# Shaping a minibinder for a Brevibacillus permease prefix domain

A methionine lies amid a helical surface of the target, with other hydrophobic side chains nearby and charged ones around them. The target is a permease prefix domain 1-containing protein from Brevibacillus parabrevis, possibly just one domain of it, and the binder is an 89-residue helical miniprotein.

Target sequence: MSQPDKIARYIDEVCKQIASKEIHPAIRLELEGHFAEKIADYRDAGHTKEAVTAQAIAEMGDPVSNR

Starting binder: MSEIERLLREILASDDSDEMIRLQEELAKKIDEKYGGIDPRDDDALRSLKVANNLMSNLVKNQRDKMDRMMRLMKVLAKAALKAIKKIE

All structures and binding effects here are computed rather than measured. Each variant is made from, and compared with, the best design so far, called the baseline.

## 1. L8I, D32R and K83L

What happens when L8I, D32R and K83L alter three binder helices at once?

Result: Predicted binding is stronger, and this variant becomes the baseline. In helix 4, binder L83 gives up lysine's salt bridge to target E22 and rests against target S20 and E22. Binder R47 gains a hydrogen bond to the target's Q17 backbone. Positions 8 and 32 make no lasting target contact, but the credit cannot be assigned to one mutation.

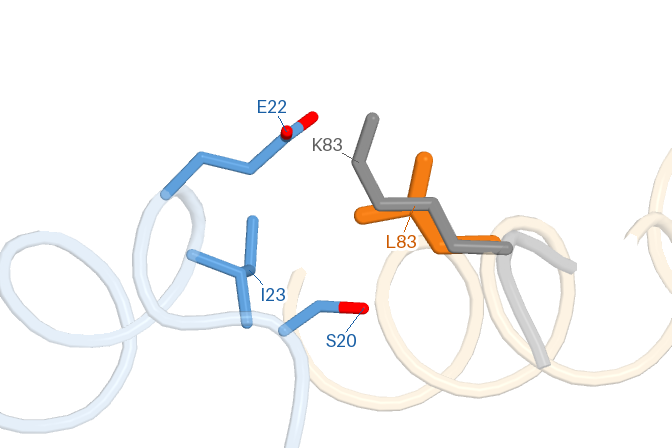
K83L near target S20, E22 and I23, with the old side chain gray, the new one orange and target residues blue. The close-ups each come from a single predicted structure, whose polar contacts are dashed; the discussion ignores those that don't recur across predictions.

## 2. V51M, N54E and L59Q

How does helix 3 respond to V51M, N54E and L59Q?

Result: Predicted binding is far weaker, and no reliable complex emerges. In the baseline, binder V51 lies against target Q17 and I18, while binder N54 hydrogen-bonds to the target's N66 backbone. Glutamate cannot donate such a bond, which is one possible cause.

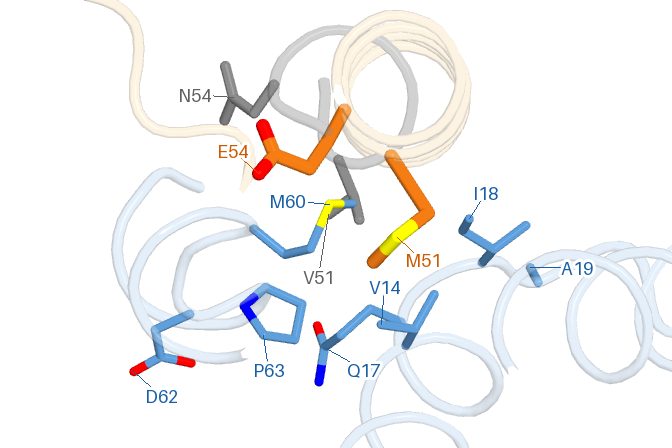
V51M and N54E laid onto the baseline's pose, near target Q17, I18, M60 and P63.

## 3. S48R

What does S48R, a long side chain replacing a short one in helix 3, do?

Result: The mutation leaves predicted binding far weaker. Binder S48 nestles against target I18 and hydrogen-bonds to the backbone of target A19. With arginine the binder has no dependable placement, suggesting little room so near the target's main chain.

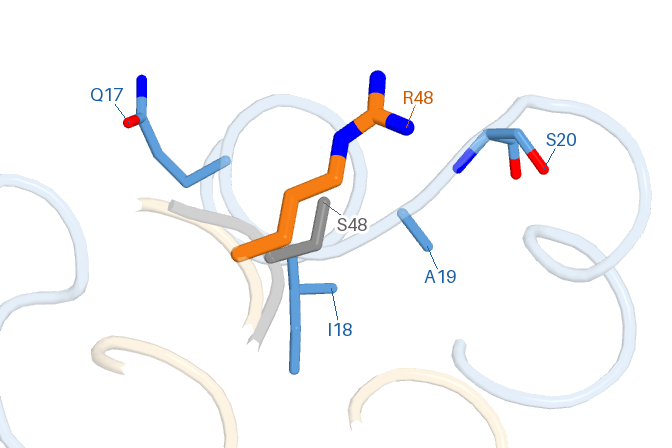
S48R beside target Q17, I18, A19 and S20.

## 4. M74F

Does M74F in helix 4 make a difference?

Result: Predicted binding is stronger, so F74 joins the baseline. Neither side chain steadily touches the target. Elsewhere, binder L59 now meets target M60, and binder Q63 hydrogen-bonds to target K38. The ring may act indirectly by adjusting how the binder's helices sit.

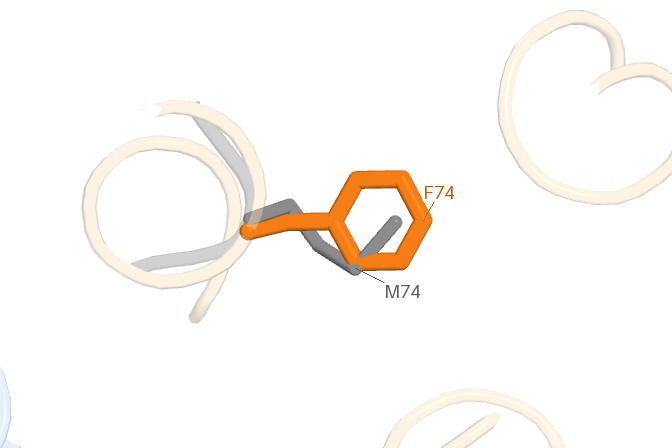
M74F, with no target residue close enough to draw.

## 5. R47L and L73V

What follows from pairing R47L in helix 3 with L73V in helix 4?

Result: The pair gives weaker predicted binding. Binder L47 still touches target R67 but lacks arginine's hydrogen bond to target Q17. Binder V73 keeps target E30 and H34 but no longer reaches L31. Either loss could contribute.

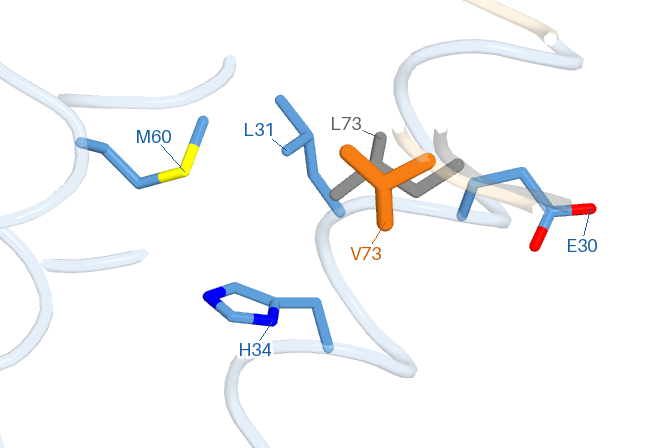
L73V beside target E30, L31, H34 and M60.

## 6. D44S and R69E

How do D44S and the charge reversal R69E fare?

Result: Predicted binding is about the same, and the baseline stays. Binder R69, in helix 4, forms salt bridges with target E37 and D41, whereas glutamate puts like charge near E37. Binder S44 only grazes target A19, which aspartate leans on. The contacts do not explain why these losses cost so little.

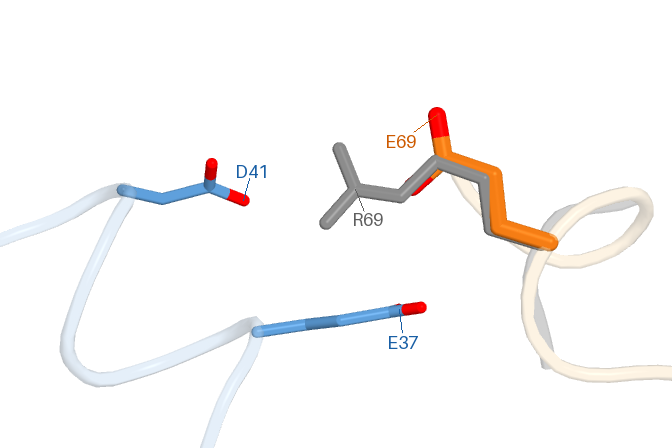
R69E facing target E37 and D41.

## 7. S48N, L55M and N58L

What if helix 3 carries S48N, L55M and N58L?

Result: Far weaker predicted binding follows, with no trustworthy arrangement of the complex. In the baseline, binder L55 covers target V14 and M60, while binder S48 and N58 hydrogen-bond to the target backbone at A19 and M60 respectively. Leucine's side chain cannot make the latter bond, though any of the mutations may be responsible.

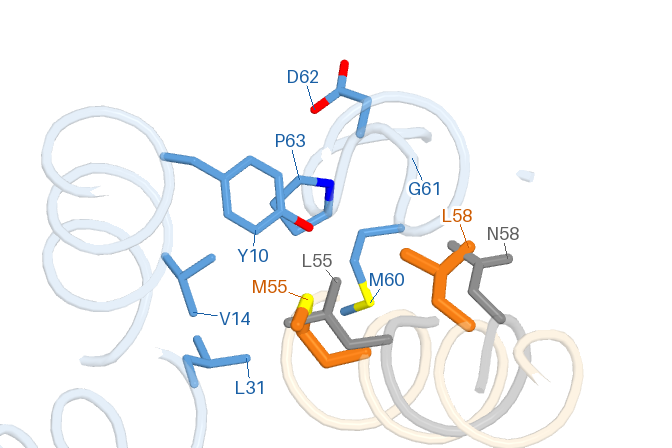
L55M and N58L near target V14, M60 and G61.

## 8. R41W and N58V

Where do the loop mutation R41W and the helix 3 mutation N58V lead?

Result: Predicted binding is weaker. Binder W41 replaces a like-charge encounter with packing against target R67. Binder V58 still touches target M60 but loses the hydrogen bond to its backbone, and binder L55 loses M60 too. These losses plausibly outweigh any help from tryptophan.

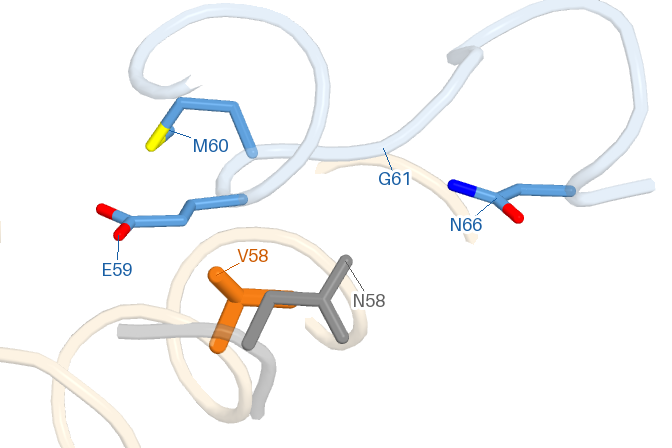
N58V beside target E59, M60, G61 and N66.

## 9. S48N, L73F and A80H

What comes of enlarging side chains through S48N, L73F and A80H?

Result: Predicted binding becomes far weaker, and the binder cannot be placed with confidence. Baseline S48 and A80 both touch target I18, while binder L73 fits against target E30, L31 and H34. Crowding is a reasonable guess, but its source is unresolved.

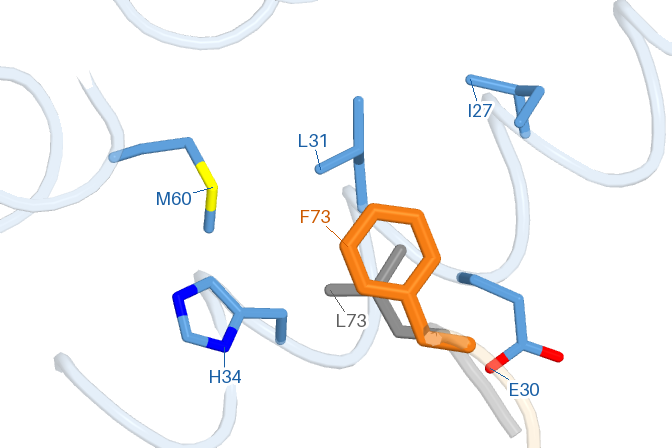
L73F among target I27, E30, L31, H34 and M60.

## 10. L73I

Does it matter when L73I swaps leucine for its isomer?

Result: It does, as predicted binding is far weaker. Binder I73 still meets target E30, L31 and H34, although binder R47 loses its hydrogen bond to target Q17 and binder V51 leaves target P63. The contacts hardly explain so large an effect; branching nearer the backbone may fit poorly here.

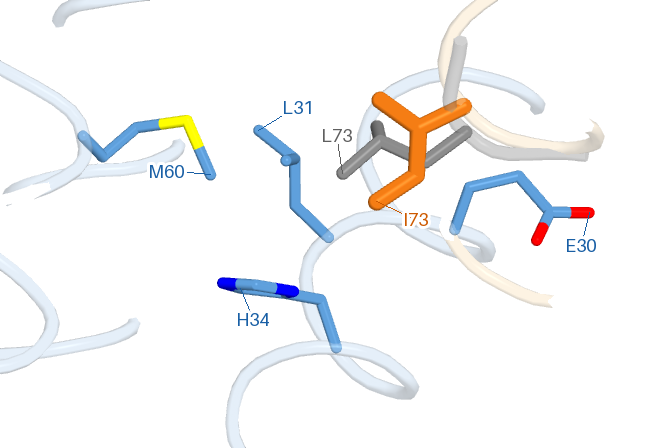
L73I beside target E30, L31, H34 and M60.

## 11. R41K, D44N and V76L

How do the conservative mutations R41K, D44N and V76L add up?

Result: Together they make predicted binding far weaker. Binder L76 keeps valine's contacts with target A26, I27 and E30, binder N44 scarcely reaches target A19, and binder K41 has no lasting partner. Binder R47 also loses target Q17 and R67. Extra bulk at 76 might shift the binder, but that mutation is not isolated.

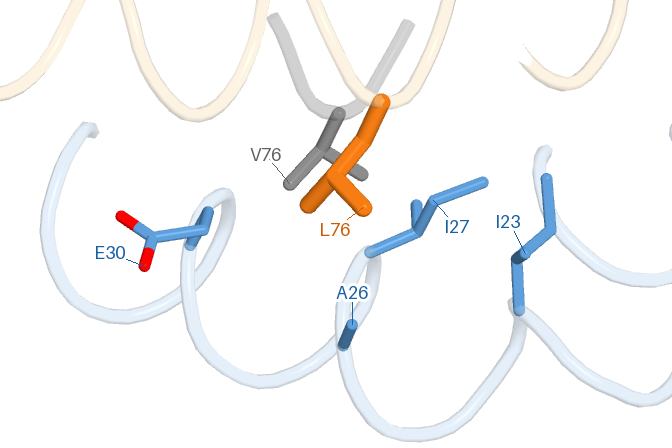
V76L against target I23, A26, I27 and E30.

## 12. K66Y and R69I

What is the effect of removing positive charges with K66Y and R69I?

Result: Predicted binding comes out weaker. Binder K66, in a loop, pairs with target D41, and binder R69 with target E37 and D41; their replacements merely brush the target. Binder Q63 also loses its hydrogen bond to target K38. Since the variant containing R69E holds level, losing R69's salt bridges is probably not the whole explanation.

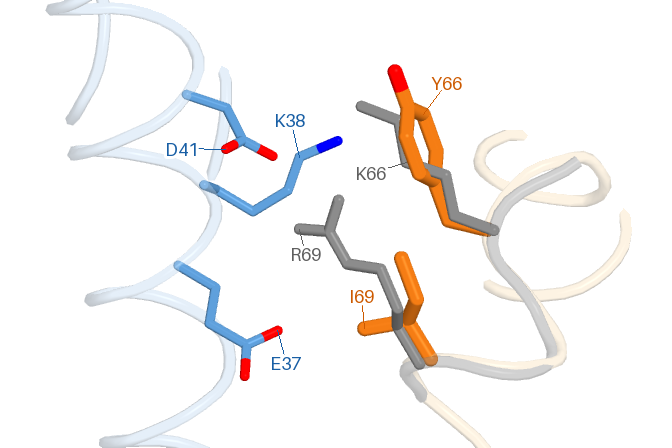
R69I and K66Y near target E37, K38 and D41.

## 13. S48K

How does the binder respond to S48K alone?

Result: Predicted binding is far weaker, with no reliable bound structure. As with arginine, a longer side chain probably cannot reproduce serine's close fit to target I18 and the A19 backbone.

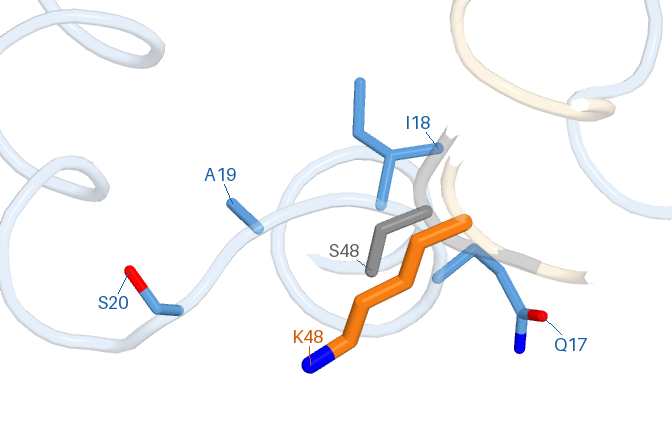
S48K beside target Q17, I18, A19 and S20.

## 14. Q63V

What does Q63V do in helix 3?

Result: It yields far weaker predicted binding. Binder Q63 hydrogen-bonds to target K38 and E59 and lies along K38, while valine makes no sustained contact. It seems too short to reach them and has no polar group to offer.

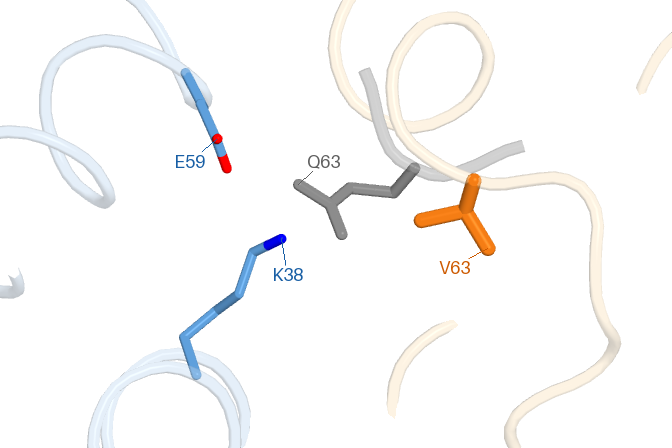
Q63V facing target K38 and E59.

## 15. I8L and Q63Y

What happens when the reversion I8L accompanies Q63Y?

Result: Predicted binding is stronger, making this the baseline. Binder Y63 lies against target H34, K38 and E59 and keeps a hydrogen bond to E59, while binder L73 now reaches target M60. A broad ring with a polar tip plausibly suits this partly charged patch. Binder L8 has no steady target contact, though its contribution cannot be excluded.

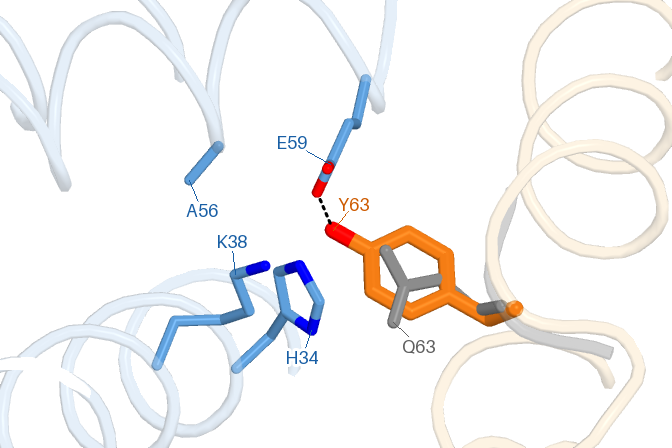
Q63Y among target H34, K38, A56 and E59.

## 16. R47N and A52I

How does helix 3 take R47N with A52I?

Result: Predicted binding is essentially unchanged, so the baseline stays. Binder N47 hydrogen-bonds to target Q17 and R67, and binder I52 presses on target I18. However, binder S48 and V51 lose their hold on I18, so gains and losses may cancel.

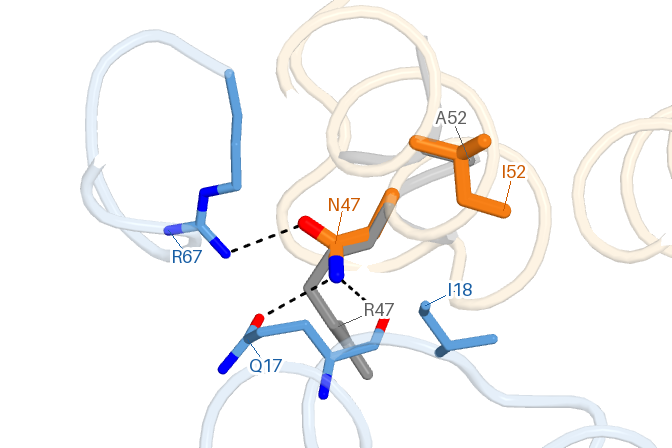
R47N and A52I near target Q17, I18 and R67.

## What this target wants from a binder

The best design is variant 15, which differs from the start by D32R, Q63Y, M74F and K83L. Its predicted binding is far stronger than the start's, and its interface is modelled with confidence.

Final binder: MSEIERLLREILASDDSDEMIRLQEELAKKIREKYGGIDPRDDDALRSLKVANNLMSNLVKNYRDKMDRMMRLFKVLAKAALLAIKKIE

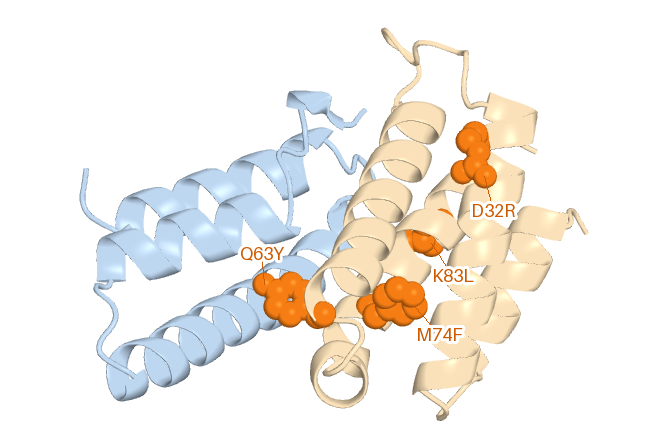
The final complex, with the target pale blue, the binder pale orange and side chains that differ from the start as orange spheres.

Binder helices 3 and 4 carry the interface. In helix 3, the predictions favor compact polar side chains that bond to the target backbone, at binder S48, N54, N58 and N62. Between them, hydrophobic binder V51, L55 and L59 cover target V14, I18 and M60. Binder position 63 appears to need reach and a polar tip, with tyrosine in the best design.

In helix 4, the predictions favor leucine at 73, against target L31, H34 and M60, and phenylalanine at 74. The best design also keeps small binder V76 and A80 near target I23, and binder L83 beside target E22. Binder R69's salt bridges seem less important than this close fit.

The predictions argue most clearly against long side chains at binder position 48, valine at 63 and isoleucine at 73. Hydrophobic replacements at 58 and extra bulk at 76 or 80 also look unfavorable, though that evidence comes only from combined mutations.